Designing a nanobody against a bacterial GIY-YIG domain-containing protein

One helical isoleucine stands out in this site on a bacterial GIY-YIG domain-containing protein, because side chains from both CDR1 and CDR2 of the starting nanobody gather around it. All structures and outcomes here are computed, so the predicted effects on binding may not hold in an experiment.

Target sequence: MYFIYLLRCSDNSLYCGQTKNLKRRIKEHNSNDSKSKYTRARRPVKLVYFEKYKTINKALKREFEIKKMTKGKKEELIINLQNNLNHL

Starting nanobody: QVQLVESGGGLVQAGGSLRLSCAASGFTFNIIVMAWYRQAPGKQRELVAAINDDGYIKYADFVKGRFTISRGNAKNTVYLQMNSLSVEDTAVYYCATLLTDRNPLITEYWGQGTQVTVSS

The two are predicted to dock like this:
Amino acid sequence: MYFIYLLRCSDNSLYCGQTKNLKRRIKEHNSNDSKSKYTRARRPVKLVYFEKYKTINKALKREFEIKKMTKGKKEELIINLQNNLNHL
Amino acid sequence: QVQLVESGGGLVQAGGSLRLSCAASGFTFNIIVMAWYRQAPGKQRELVAAINDDGYIKYADFVKGRFTISRGNAKNTVYLQMNSLSVEDTAVYYCATLLTDRNPLITEYWGQGTQVTVSS
């Protein structure tokens, strides 16, 4: 299972990433030893959005799509997540 | 556990106004989205308005400037100011939220709902 996710950074910016383990990856982003320069400088970061995919190819395609979005479009994804969860 | 408490519903004449309130209480949590939904008899539940943790707001098309969503000072309270009400706004209004608590996963919570009845 592959996760595409958005993190809210301390400066209110959004970071898009991909992982197989959300809980572990969020802890890594918030650690002093994080290899992600963007989020390390903007700690604390918190999970605000995710999508699940069975294949890496679908996950990479979606990550590319999300990274091209404006901040406003990403905020739309976050707002709409609740609607999707209500149907699961 | 987190609990959502709604208030402010009731009976109002067409053209009137109501203000709904919803407060989240419980353990420490990070709120991602607070939203109002409504469900009229025989209809599916539908989004009315939502506000996210950065202040981004979405309204359903039927709102057309009549309703305003806002957060309270404590950020765990959301309001819905409803103006120019019509009979078609009669429904049970639900507060809903997405949040993280001590577990960094996203969890959905719903209130019990508050009845809004608009008479002609």

Numbering runs sequentially along each chain and follows no antibody scheme. The isoleucine is target Ile79, part of a hydrophobic surface with Ile78, Leu81, Leu85 and the strand residues Leu47, Val48 and Phe50. The target also presents charged side chains, including Arg8, Lys23, Lys71 and Glu75. Each step modifies the current lead, meaning the best design so far, and is compared with it.

1. Changing binder aspartate 54 to histidine, tyrosine 56 to asparagine and glutamate 108 to histidine is predicted to be very harmful. Position 54 trades its salt bridge with target Lys71 for a hydrogen bond, Asn56 still touches target Glu75, and position 108 loses target Leu85 and Asn86. No single substitution can be blamed.

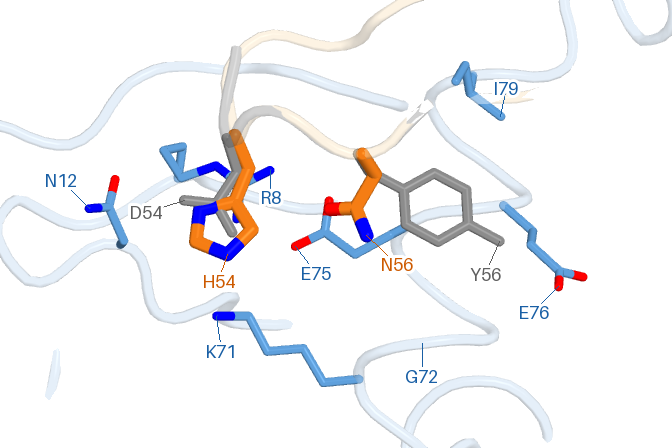
Aspartate 54 to histidine and tyrosine 56 to asparagine near target Lys71 and Glu75, with old side chains gray, new ones orange and target residues blue. Each close-up shows one of several predicted models, with close polar atoms joined by dashes; the description keeps to bonds found in a majority of the models.

2. With binder isoleucine 32 to leucine, alanine 50 to threonine and isoleucine 106 to leucine, the modelled interface deteriorates sharply. The original residues touch target Val48, Ile79 and the Leu47 to Phe50 strand, respectively, while the variant cannot be placed reliably. These hydrophobic contacts may depend on shape, though the effects are not separated.

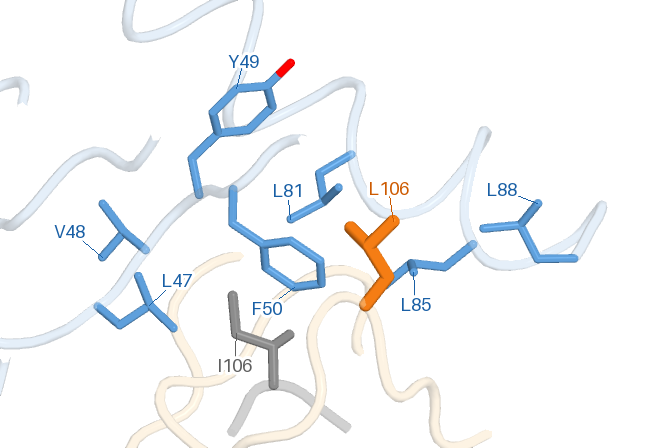
Isoleucine 106 to leucine, overlaid on the earlier pose, near target Leu47, Val48 and Phe50.

3. Binder isoleucine 106 to valine, alone, is predicted to destabilize the complex greatly. Ile106 rests against target Leu47, Val48 and Phe50, and with valine no dependable binding mode emerges. Valine is just one carbon smaller, which suggests that this patch needs the full reach of isoleucine.

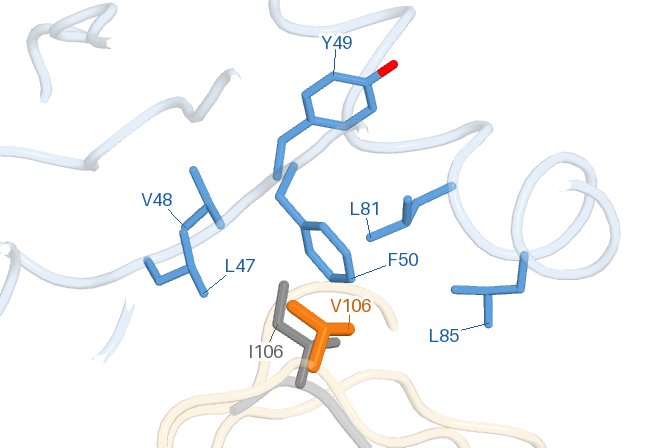
Isoleucine 106 to valine beside target Leu47, Val48 and Phe50.

4. Taking binder tyrosine 56 to arginine is expected to give a much weaker binder. The ring lies against target Glu75, where a positive charge might look attractive, yet the variant's placement becomes uncertain. A flexible, charged chain may be a poor replacement for the ring's flat surface.

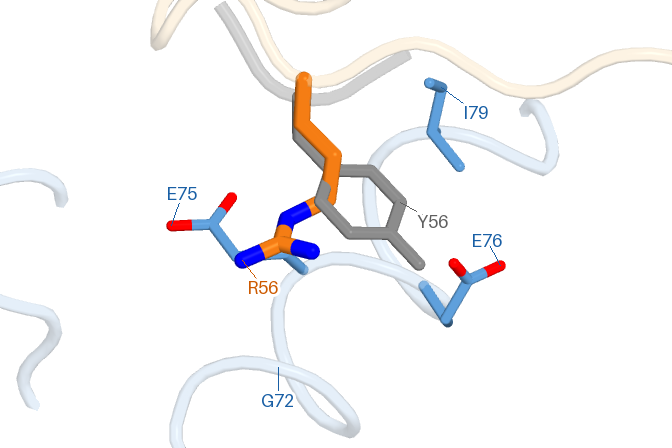
Tyrosine 56 to arginine near target Glu75, Glu76 and Ile79.

5. Binder tyrosine 56 to phenylalanine is predicted to be harmless, with no real gain. Phe56 keeps the contact with target Glu75 and also meets Glu76 and Ile79, so the ring seems to matter more than the hydroxyl. The starting design remains the current lead.

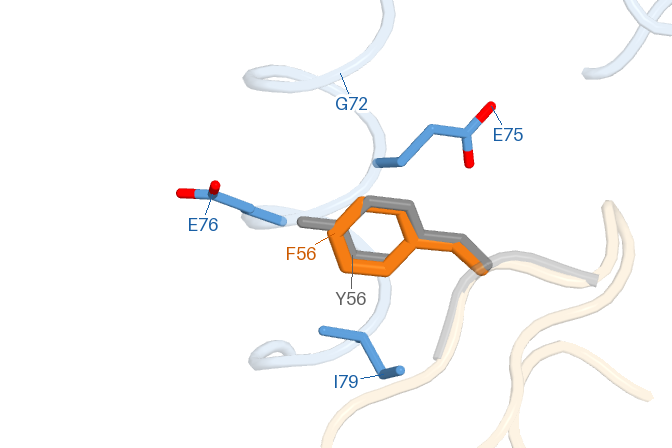
Tyrosine 56 to phenylalanine near target Glu75, Glu76 and Ile79.

6. On changing binder glutamate 108 to leucine, the modelled interface improves, and this becomes the current lead. Glutamate lies against target Leu85 and Asn86, whereas leucine meets Leu81 and Leu85, probably a better match for that nonpolar surface. Binder Val33 and Tyr37 also reach target Leu81, and binder Tyr56 gains a hydrogen bond to target Glu76, while contacts with target Asn80 and Gln82 are lost.

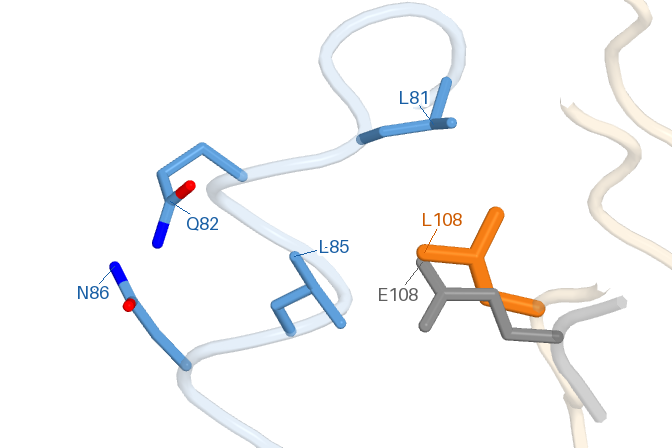
Glutamate 108 to leucine beside target Leu81, Leu85 and Asn86.

7. Binder asparagine 52 to arginine is predicted to be severely harmful. Asn52 hydrogen bonds to target Glu75 and sits against Ile79, but the arginine variant has no trustworthy docked arrangement. The long side chain probably lacks room.

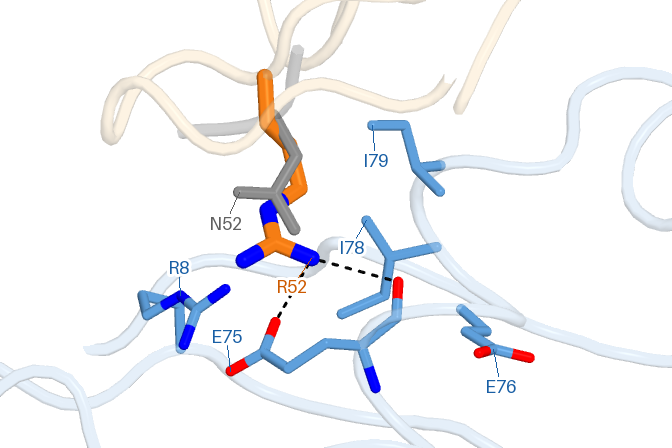
Asparagine 52 to arginine among target Arg8, Glu75 and Ile79.

8. Switching binder asparagine 52 to threonine is predicted to destabilize the complex. Thr52 keeps target Ile79 but drops the hydrogen bond to Glu75, while binder Asp54 gains a salt bridge with target Arg8. The branched side chain may fit less well in this lead, although the contacts do not settle the cause.

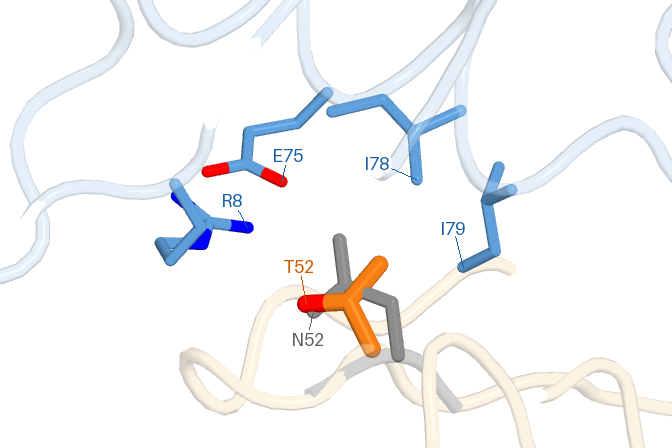
Asparagine 52 to threonine among target Arg8, Glu75 and Ile79.

9. Binder aspartate 54 to threonine leaves predicted binding about the same and is not kept. Thr54 touches target Arg8 and Asn12, giving up both the salt bridge to Lys71 and the unfavorable charge beside Glu75. Those effects may cancel. Elsewhere, binder Lys58 pairs with target Glu76.

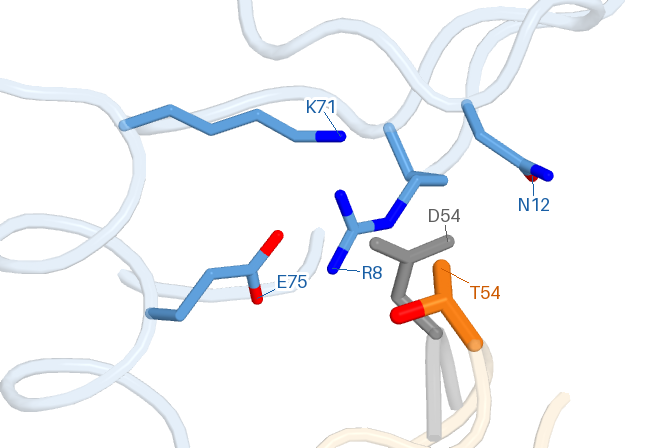
Aspartate 54 to threonine near target Arg8, Asn12, Lys71 and Glu75.

10. The design carrying leucine 108 to aspartate is expected to be a far weaker binder. Binder Leu108 covers target Leu81 and Leu85, and with aspartate the complex cannot be modelled with confidence. A short, charged side chain presumably suits these leucines poorly.

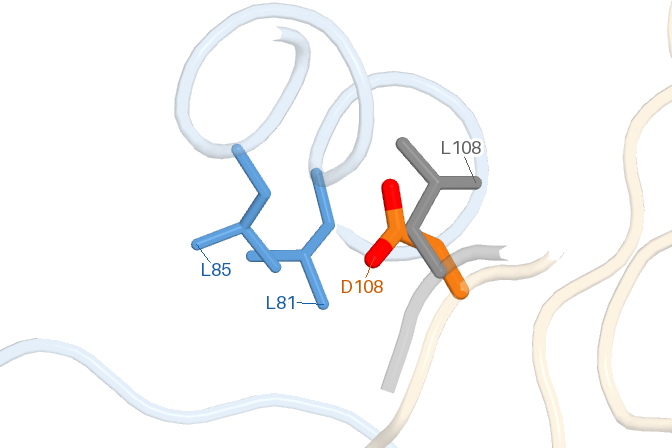
Leucine 108 to aspartate beside target Leu81 and Leu85.

11. Binder aspartate 54 to glycine is predicted to stabilize the complex and is carried forward. The salt bridge to target Lys71 and the repulsion from Glu75 give way to a backbone hydrogen bond with Asn12. Binder Asp53 settles against target Arg8, clear of Glu75, though binder Ile106 loses target Val48. Threonine also removes the charge without benefit, so glycine's small size or backbone freedom is the likelier cause.

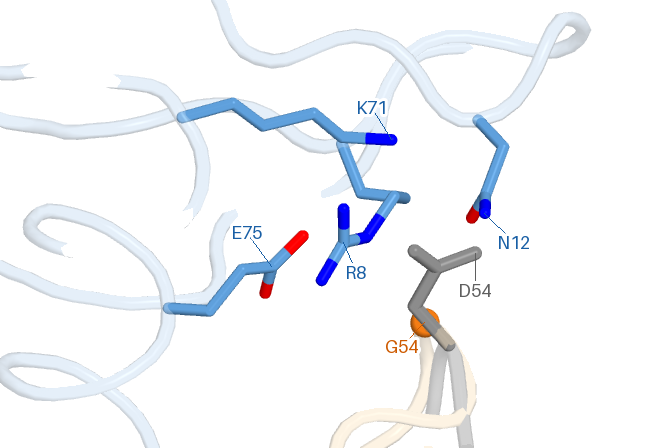
Aspartate 54 to glycine near target Arg8, Asn12, Lys71 and Glu75.

12. Together, binder phenylalanine 29 to glycine, aspartate 101 to threonine and asparagine 103 to glutamate are predicted to be helpful, and all enter the current lead. Position 103, previously without a stable partner, forms a salt bridge with target Lys23, and binder Arg102 gains a backbone hydrogen bond to that lysine. Positions 29 and 101 make no lasting target contact before or after. This step cannot apportion the credit.

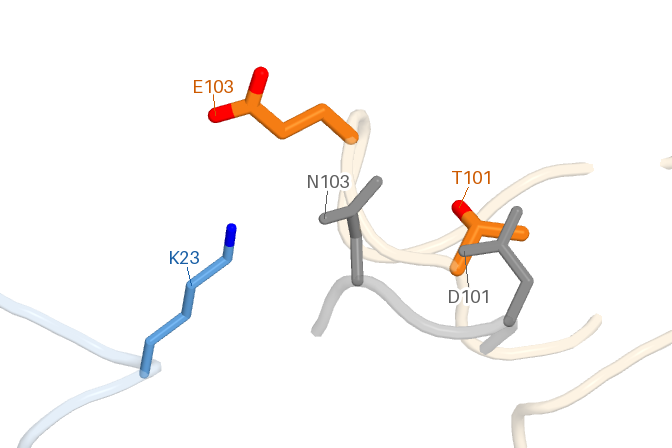
Asparagine 103 to glutamate and aspartate 101 to threonine with target Lys23, the old binder overlaid on the new pose.

13. Reverting binder glutamate 103 to asparagine is predicted to be neutral, so the current lead keeps glutamate. The salt bridge to target Lys23 disappears at no evident cost. The previous gain may therefore owe more to position 29 or 101, in a way their contacts do not explain.

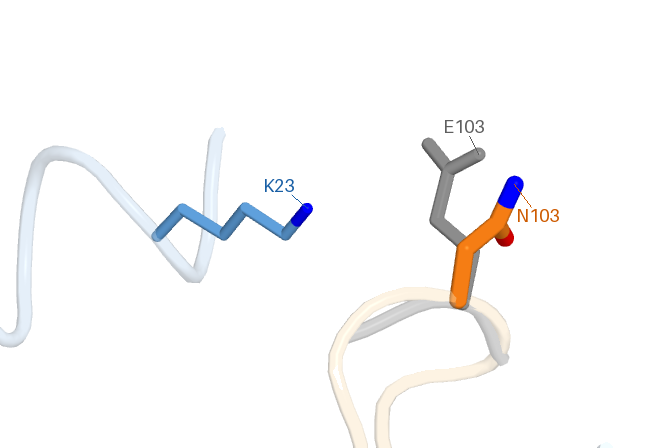
Glutamate 103 to asparagine beside target Lys23.

14. Combining binder asparagine 52 to threonine, arginine 102 to proline and glutamate 103 to aspartate leaves the modelled interface about as good, and none is adopted. Pro102 preserves the backbone hydrogen bond to target Lys23, while Asp103 loses the salt bridge. Thr52 touches target Ile78 and Ile79 and, unlike in step 8, hydrogen bonds to Glu75, so its fit appears to depend on the surrounding sequence.

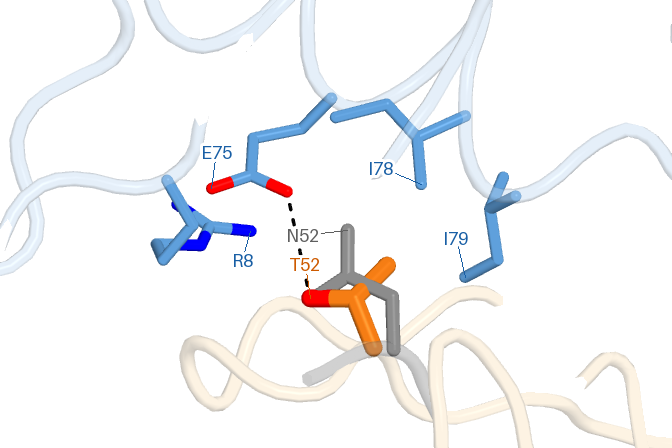
Asparagine 52 to threonine near target Glu75, Ile78 and Ile79.

15. Binder asparagine 52 to tyrosine is predicted to destabilize the complex severely. In place of a compact fit against target Glu75 and Ile79, there is no convincing bound structure. As with arginine, excess bulk is the likely problem.

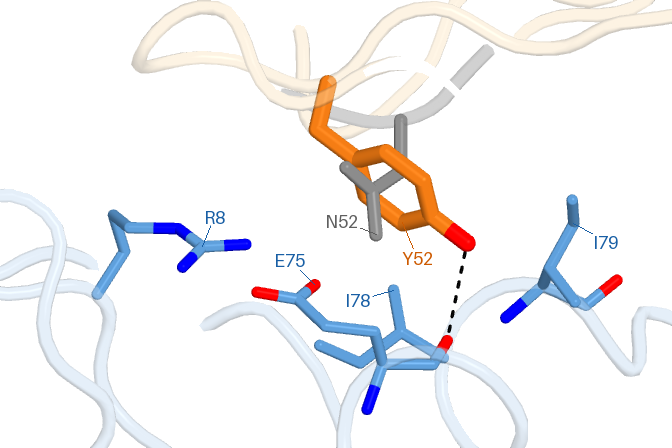
Asparagine 52 to tyrosine near target Glu75, Ile78 and Ile79.

16. Changing binder arginine 102 to glutamate is expected to give an equally strong binder, and the current lead stands. The backbone hydrogen bond to target Lys23 survives, and Glu102 takes over the salt bridge from binder Glu103. The lysine apparently just exchanges partners.

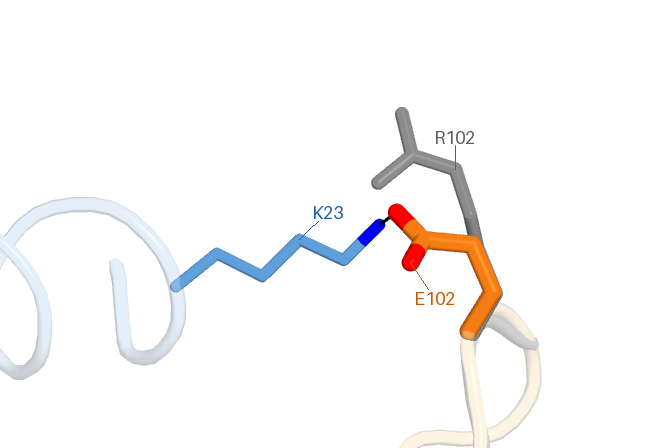
Arginine 102 to glutamate beside target Lys23.

17. Binder leucine 105 to isoleucine makes little predicted difference and is not retained. Both side chains nestle against target Leu22, Lys23 and Leu47, and isoleucine also reaches Phe50. This patch seems to accept either hydrophobic shape.

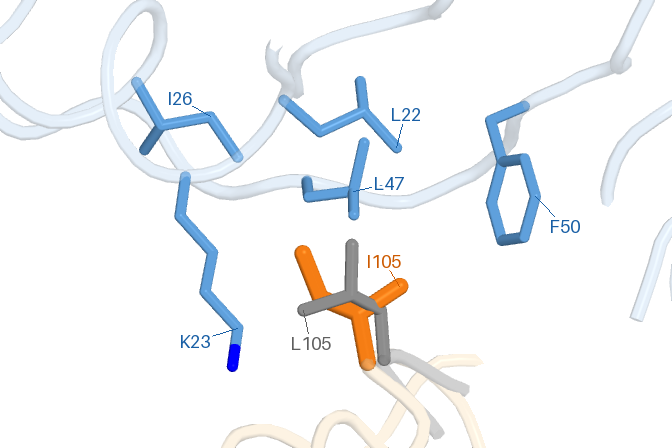
Leucine 105 to isoleucine among target Leu22, Lys23, Leu47 and Phe50.

18. Binder asparagine 52 to serine is predicted to be harmless, leaving the current lead in place. Ser52 only grazes target Arg8, Glu75 and Ile79 and lacks asparagine's hydrogen bond. That bond thus looks dispensable here, and its loss alone is a doubtful explanation for step 8.

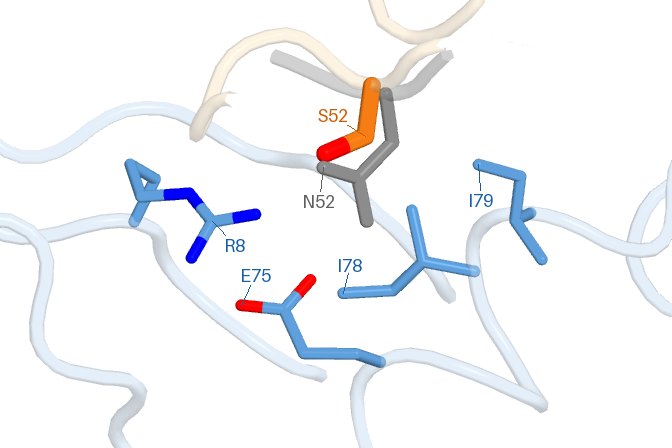
Asparagine 52 to serine among target Arg8, Glu75 and Ile79.

The best design overall comes from step 12 and is expected to be a much stronger binder than the start. It carries phenylalanine 29 to glycine, aspartate 54 to glycine, aspartate 101 to threonine, asparagine 103 to glutamate and glutamate 108 to leucine, and its interface is modelled with confidence.

Final nanobody: QVQLVESGGGLVQAGGSLRLSCAASGFTGNIIVMAWYRQAPGKQRELVAAINDGGYIKYADFVKGRFTISRGNAKNTVYLQMNSLSVEDTAVYYCATLLTTREPLITLYWGQGTQVTVSS

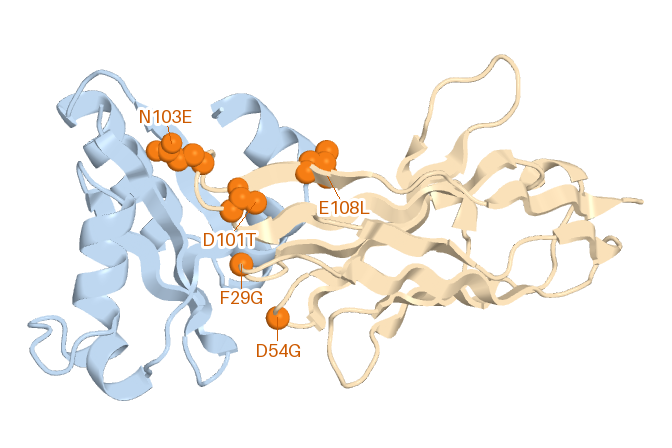
The whole final complex, with the target pale blue, the binder pale orange and side chains that differ from the start as orange spheres.

For this target, the predictions favor a well-fitted hydrophobic center. Binder Val33 and Ala50 meet target Ile79, while binder Tyr37 and Leu98 meet target Leu81. The favored choices around them are isoleucine at 106 against target Leu47 and Phe50, leucine at 108 against target Leu85, and either of those side chains at 105.

In CDR2, the predictions favor a small residue such as asparagine or serine at 52, glycine at 54 and an aromatic ring at 56. Binder Gly29 and Thr101 are worth keeping together, although their role is unexplained, and a salt bridge to target Lys23 appears optional. The substitutions to avoid, on these predictions, are those that add bulk at 52, put arginine at 56, shorten 106 or place an acidic side chain at 108.